# Designing a minibinder for Omp10

The target is outer membrane lipoprotein Omp10 from the Rhizobium/Agrobacterium group.

Target sequence: MKIKGSLALVAAAMMLSACVSSPEPRPMPPAQPQGVEGAWVDPNGIVSTFQGGTFNTRSTDNNALLASGTYINTSPTLVEINMTSIVRRTQSRVNCALVTPTQLNCTSDTGSQFSLTRRG

Starting binder sequence: SSPEEVREVERVAREVARLLREARRIIEKYFPKDSPAYKSLMRKFNEGLRYYEELEEKLEREFMSGGKFKSFRSLEELKRKLRLMVEMLKLLAQ

Backbone model:
């Protein structure tokens, strides 16, 4: 009466085929960079990155974090950034416009103006 | 070189010197000296200062030789870079 091999066969067949292979759609590939997403550089070696609502600015020579924050698109060509300076711990708002696919023009709420070029 | 060219070179050089002073002032006032940010920003400032000193020497030699100011375009480019540096520094320091 120990010939329960039929039981093992049934268990193996049930375990593998039905449960693990649910045909759920695979997640889409990550969205292609569009609008502001990606890396942007100034002439002095400061790089700003925009990814998935997260913003940061770093120096390229020692990778020092200078600022971080969040951003939203207020239109297809307009971006609002809420950033915190790392050394000051203060928040500021920066509004940027995509004037071309490779040029971003920005103005802070205190009037600082600067332009960034997409790092290609 | 004409007197008008000399005056224009001097005007741009004064603006570059002003921008260097402002960049240094902001870095020294607002960035802790032991921070990685201070070290990086001071390095960039010092590179700009050394390049300005180089350009000033070249422009002086070009003036003394009676020729054209071959280095003036580089001085204008340095001005543009420093202006952008000061604007970024103001943003980071607020």
């Amino acid at each position: 009466m120990k010939i329960k091999g039929s039981l093992a066969l049934v268990a193996a067949a049930m375990m593998l085929s039905a449960c693990v292979s649910s045909p759920e759609p695979r997640p889409m590939p990550p969205a292609q960079p569009q609008g502001v997403e990606g890396a942007w550089v100034d002439p002095n070696g400061i790089v700003s990155t925009f990814q998935g609502g997260t913003f940061n600015t770093r120096s390229t020579d020692n990778n020092a974090l200078l600022a971080s924050g969040t951003y939203i698109n207020t239109s297809p060509t307009l971006v609002e950034i809420n950033m915190t300076s790392i050394v000051r711990r203060t928040q500021s708002r920066v509004n940027c416009a995509l004037v071309t696919p490779t040029q971003l023009n920005c103005t802070s709420d205190t009037g600082s103006q600067f332009s960034l070029t997409r790092r290609g | 070189s004409s007197p008008e060219e000399v005056r224009e070179v001097e005007r741009v050089a004064r603006e570059v010197a002003r921008l260097l002073r402002e960049a240094r002032r902001i870095i020294e006032k607002y960035f802790p000296k032991d921070s990685p940010a201070y070290k990086s920003l001071m390095r960039k400032f010092n590179e700009g200062l050394r390049y300005y000193e180089e350009l000033e020497e070249k422009l002086e030699r070009e003036f003394m030789s009676g020729g054209k100011f071959k280095s003036f375009r580089s001085l204008e480019e340095l001005k543009r870079k420093l202006r952008l540096m000061v604007e970024m520094l103001k943003l980071l320091a607020q």

Every structure and outcome here is a computer prediction, and nothing has been measured in a lab.

## The D61 edge and the hydrophobic patch

What do R43E and K44R, on binder helix 2, do to the starting design?

Prediction: Computed binding goes down. E43 loses the salt bridge to target D61, probably because like charges repel. R44 takes over that bridge but gives up lysine's contacts with target N44. The starting design remains the parent, the best so far, on which each new design is built.

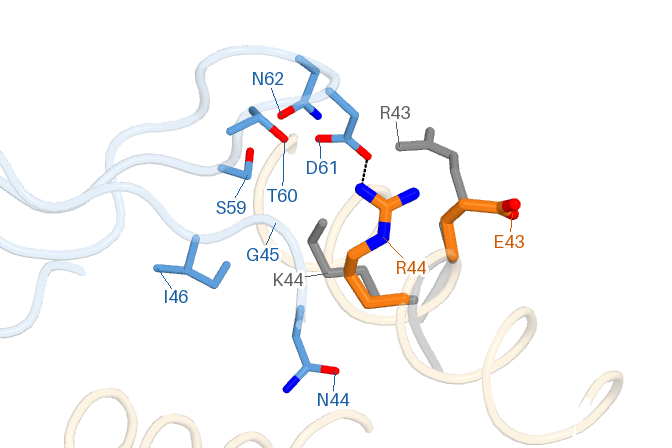
R43E and K44R near target N44 and D61, with old side chains in gray, new ones in orange and target residues in blue. Only one of the repeated predictions is pictured each time, with dashes for its possible hydrogen bonds; the discussion ignores those that don't recur across predictions.

How does the binder fare with Y30S on helix 1 and L91Y on helix 3?

Prediction: The pair sends computed binding down. Y91 keeps leucine's hydrophobic partners, target M83, V94 and F114, and also reaches F55, but the binder shifts. The short serine loses tyrosine's packing against target R88, so either mutation could be responsible.

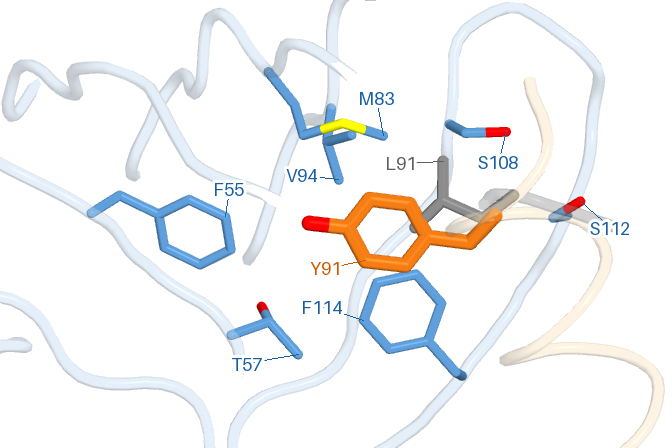
L91Y among target F55, M83, V94 and F114.

What if helix 3 carries E87L and L92Q?

Prediction: Computed binding falls. L87 lies against target S112 and F114 but loses the hydrogen bond to the Q113 backbone. Q92 stays beside target L66 and trades a backbone hydrogen bond to S85 for a bond to T57. Elsewhere, binder F31 comes away from target V87.

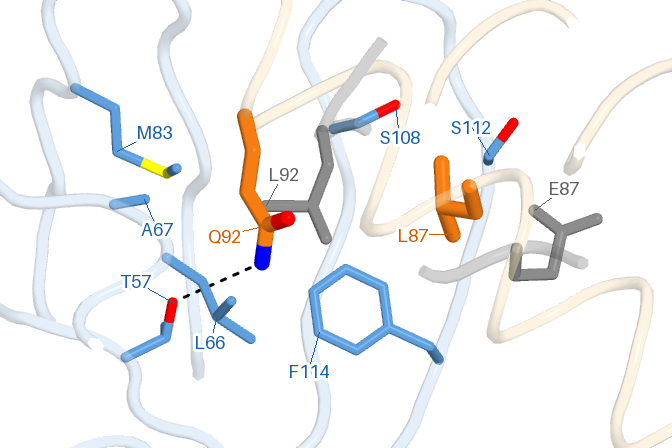
E87L and L92Q with target T57, L66, S112 and F114.

What follows from S40E on helix 2 together with L91R?

Prediction: Computed binding goes far down. The binder cannot be placed reliably, so any explanation rests on the parent. There, the small S40 hydrogen-bonds to target S59 and D61, and L91 sits among hydrophobic side chains. Glutamate would likely repel target D61, while arginine would bury a charge.

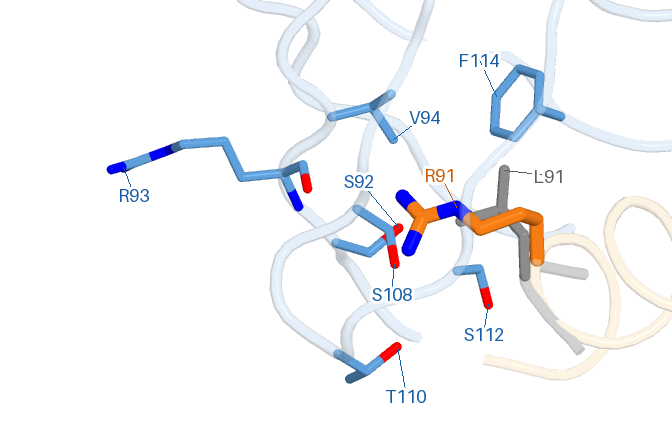
L91R laid onto the parent's pose, near target V94, S108 and F114.

How about F31V, in the loop after helix 1, with L91F?

Prediction: This design lowers computed binding. V31 still meets target V87, and F91 keeps leucine's partners while adding target S108. The contacts alone do not explain the loss, though a shift in the binder suggests the ring may fit less well.

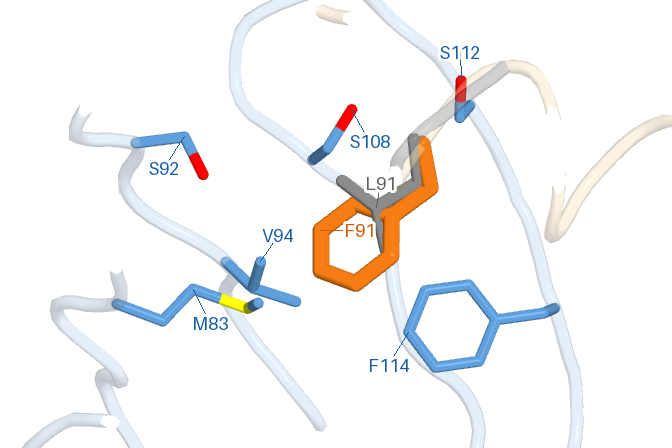
L91F near target M83, V94, S108 and F114, with the parent laid onto the new pose.

What happens when K44R is paired with L91I?

Prediction: Computed binding goes down. R44 keeps its hold on target N44 and adds a salt bridge to D61 and hydrogen bonds to G45, S59 and T60. I91 gains target S108 and S112 but loses V94, perhaps because isoleucine branches closer to the backbone. Added contacts need not make a better design.

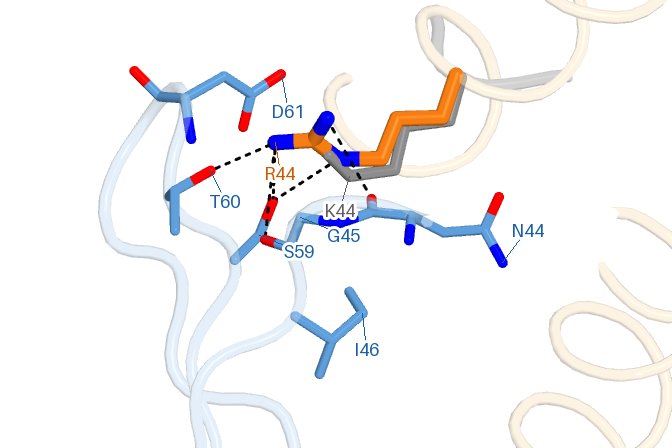
K44R beside target N44, G45, S59, T60 and D61.

Where do K44P and L92I take the design?

Prediction: They take computed binding sharply down. I92 keeps leucine's contacts with target L66 and S85. P44 still touches target N44 but loses the hydrogen bond, and binder S40 loses its bond to target D61. Proline lacks a backbone NH and may distort helix 2.

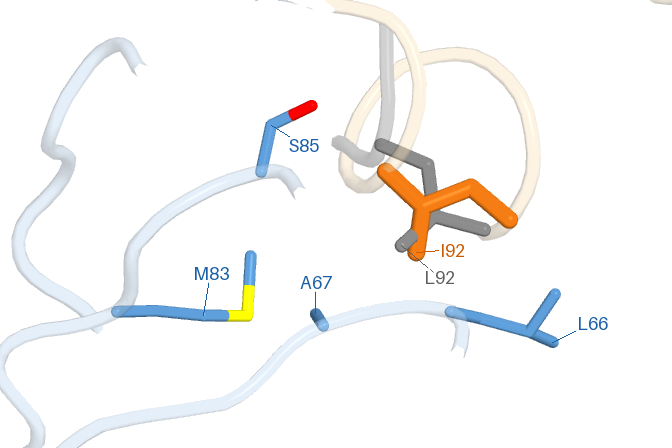
L92I beside target L66, A67, M83 and S85.

What is the effect of F31Y with L92N?

Prediction: Computed binding drops steeply. Y31 loses phenylalanine's packing against target V87 and finds no lasting partner. N92 touches target L66 and A67 but loses the backbone hydrogen bond to S85. Both mutations add polarity where the target is hydrophobic, a plausible cause.

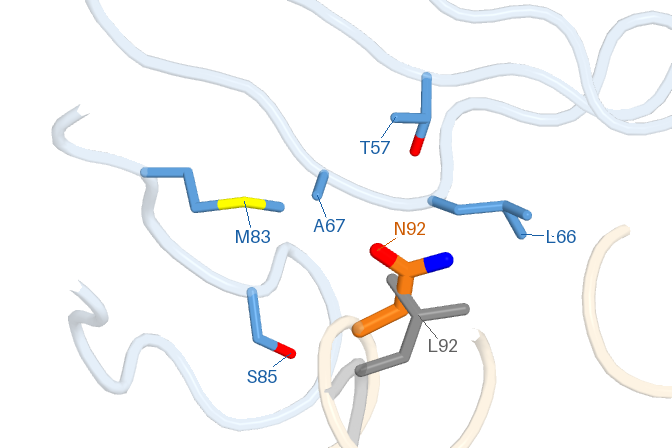
L92N near target L66, A67 and S85.

## Along helix 3 and the P43 loop

How do K90I and A93Q, near the end of helix 3, affect the design?

Prediction: Computed binding stays about level. Position 90 only grazes target S112 with either side chain. Q93 loses the backbone hydrogen bond to target R88, and binder Q94 loses bonds to target S92 and T110, suggesting these matter little. Neither mutation is kept.

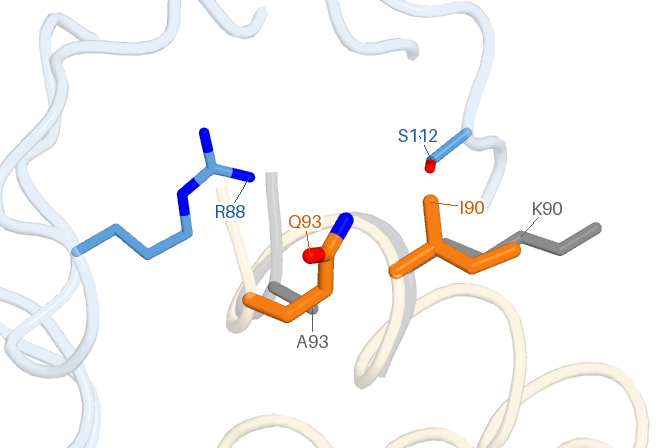
K90I and A93Q with target R88 and S112.

What do K81L and M88K do on the same helix?

Prediction: They bring computed binding down. L81 still rests against target P43 but loses its backbone hydrogen bond to N44. K88 forms a salt bridge with target D42, yet also brings a charge beside F114, where the nonpolar methionine may fit better.

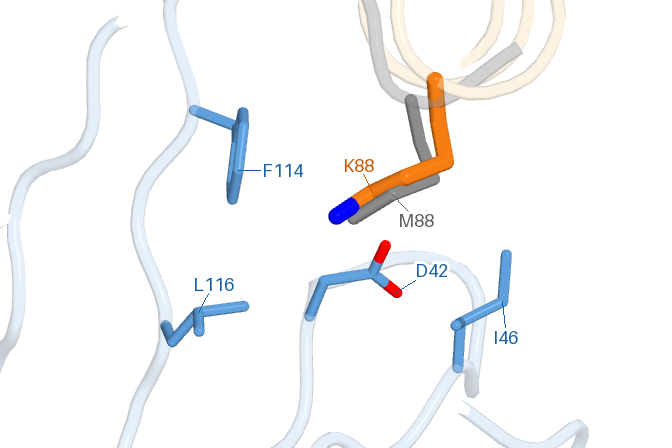
M88K among target D42, I46, F114 and L116.

And S40K combined with L84H on helix 3?

Prediction: Computed binding goes down a long way. H84 keeps leucine's contacts with target P43 and F114. K40 loses serine's hydrogen bonds to target S59 and D61, and nearby binder P36 and R43 lose their bonds to target N62 and D61. A long side chain at 40 may push this edge apart.

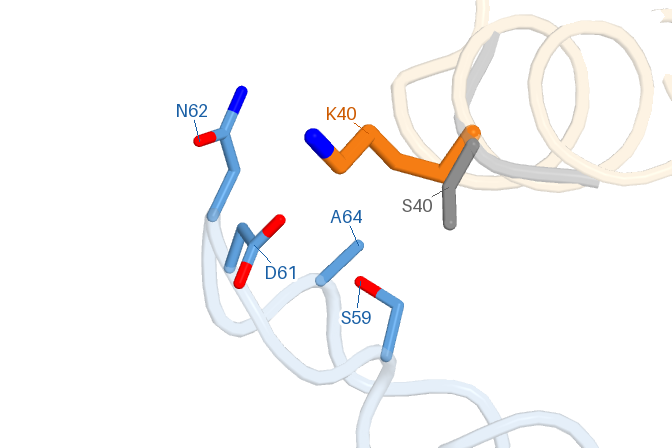
S40K near target S59, D61 and N62, with the parent laid onto the new pose.

What comes of the neighboring mutations L84Q and M85L?

Prediction: Computed binding goes up. Q84 keeps the packing against target P43 and F114, and its amide hydrogen-bonds to the backbone of target S115. L85 touches target N44, as methionine did. The new bond may help, or leucine may steady the helix, but the effects cannot be separated. This design becomes the parent.

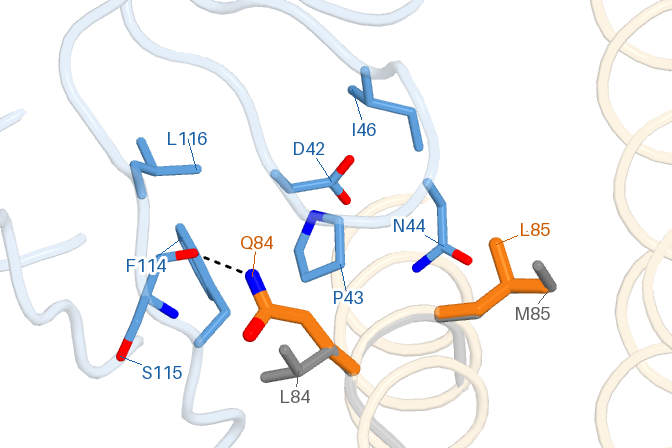
L84Q and M85L near target P43, N44, F114 and S115, with the previous parent laid onto the new pose.

## Outlying positions and the S115 strand

What changes with R18Y on helix 1 and E60R on helix 2?

Prediction: Computed binding hardly moves. Neither position makes a lasting contact with the target before or after, which likely explains why such different side chains are tolerated. The parent stays as it is.

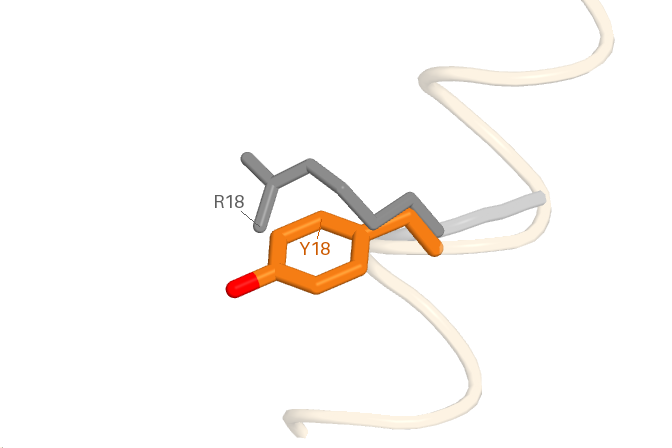
R18Y, with no target residue close enough to be drawn.

How does the binder respond to Q84Y and A93W?

Prediction: Computed binding goes sharply down. Y84 touches target P43 and S115 but loses F114 and the hydrogen bond. W93 only brushes target R88, like alanine in this parent, while binder Q94 loses bonds to target R88 and T110. Either large ring could be displacing helix 3.

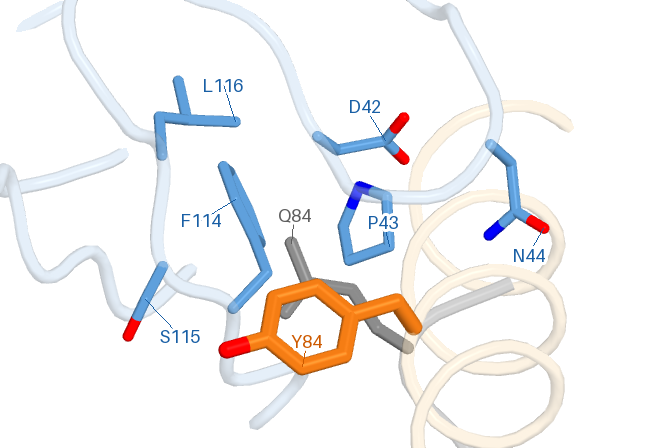
Q84Y beside target P43, F114 and S115.

What if Q84R comes with L49A on helix 2?

Prediction: The result is lower computed binding. R84 keeps only target P43, losing F114 and S115, so a long, charged side chain may fit poorly here. Position 49 has no lasting target contact, though trimming it could loosen the binder's own fold.

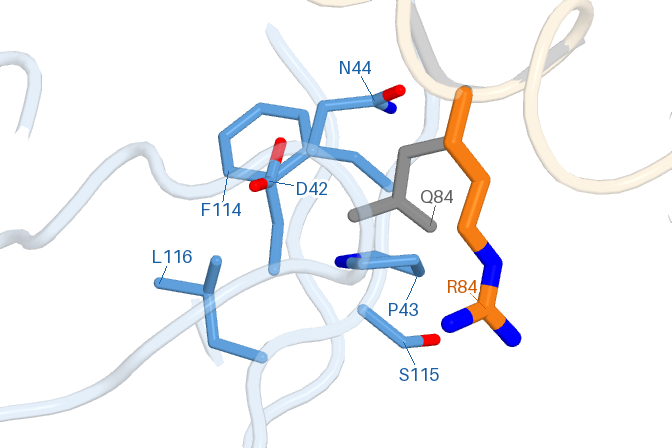
Q84R near target P43, F114 and S115.

And Q84V with E47Y, also on helix 2?

Prediction: Computed binding holds about steady. Position 47 has no settled target partner either way. V84 sits against target D42 and P43 and gives up F114 and S115, which suggests glutamine's hydrogen bond is dispensable. The parent is retained.

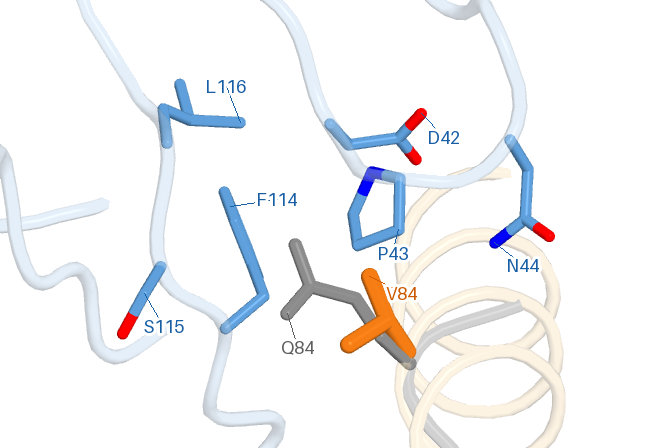
Q84V with target D42, P43, F114 and S115.

## The I46 and Q113 strands and the P43 loop

What do L41F on helix 2 and E87Q on helix 3 do together?

Prediction: They move computed binding up. Where leucine only grazed target I46, the larger F41 packs against both I46 and L66, plausibly filling a hydrophobic gap. The neutral Q87 keeps glutamate's contacts with target Q113 and adds a backbone hydrogen bond to S112. As the binder shifts, its P36, K44 and M88 gain target A64, S59 and I46, respectively. Neither mutation can be credited alone, and both pass into the new parent.

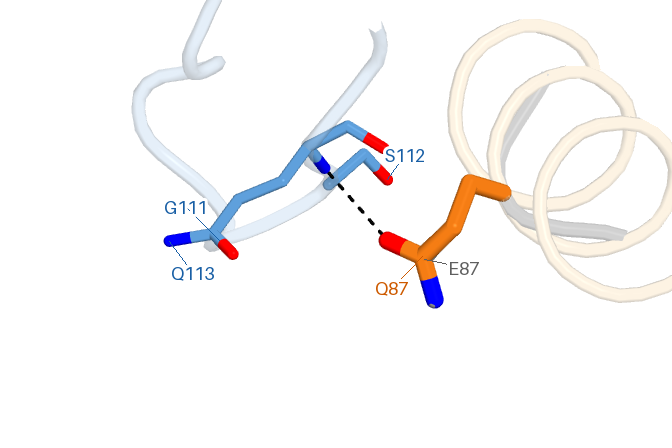
E87Q beside target G111, S112 and Q113.

What is the outcome of K81R with Q84A?

Prediction: Computed binding is essentially unchanged. R81 keeps the backbone hydrogen bond to target N44 but leaves P43, while A84 touches only target P43. Binder K44 and Q87 also shed some contacts. The bond to target S115 again appears optional, and neither mutation is carried forward.

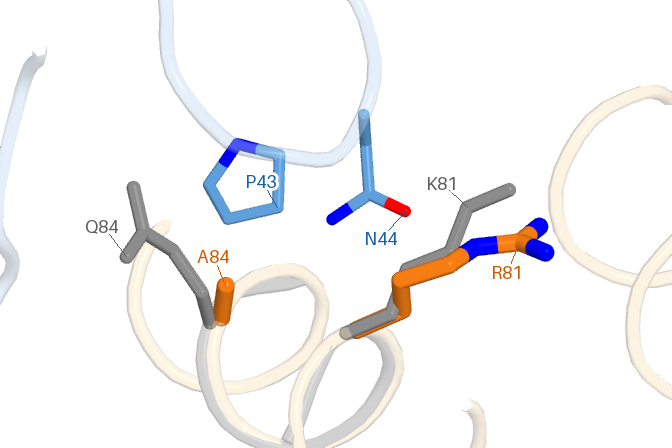
K81R and Q84A near target P43 and N44, with the parent laid onto the new pose.

## The whole interface

The best design carries L41F, L84Q, M85L and E87Q. Its computed binding is far above that of the start, and its interface is predicted with confidence.

Final binder sequence: SSPEEVREVERVAREVARLLREARRIIEKYFPKDSPAYKSFMRKFNEGLRYYEELEEKLEREFMSGGKFKSFRSLEELKRKLRQLVQMLKLLAQ

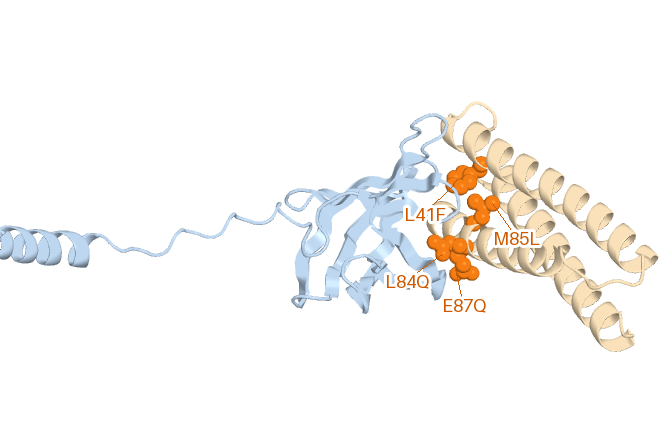
The final complex, with the target in pale blue, the binder in pale orange and the side chains that differ from the start as orange spheres.

Because the mutations come in pairs, preferences at single positions are inferences. The predictions favor a hydrophobic center: binder L91 against target M83, V94 and F114, binder M88 against target I46 and F114, and binder F41 and L92 against target L66. Every design that replaces leucine at 91 or 92 has lower computed binding, even with isoleucine. To one side, the binder's aromatic Y30 and F31 cover target R88 and V87.

Around that center, the predictions favor polar side chains: a small serine at binder position 40 and arginine at 43 facing target D61, lysine at 44 facing target N44, and glutamine at 87 along the target's Q113 backbone. Binder position 84 accepts glutamine, valine or alanine, with leucine beside it at 85. The predictions disfavor long, charged side chains at 40, an acid at 43, proline at 44, charges at 88 or 91, and rings or arginine at 84.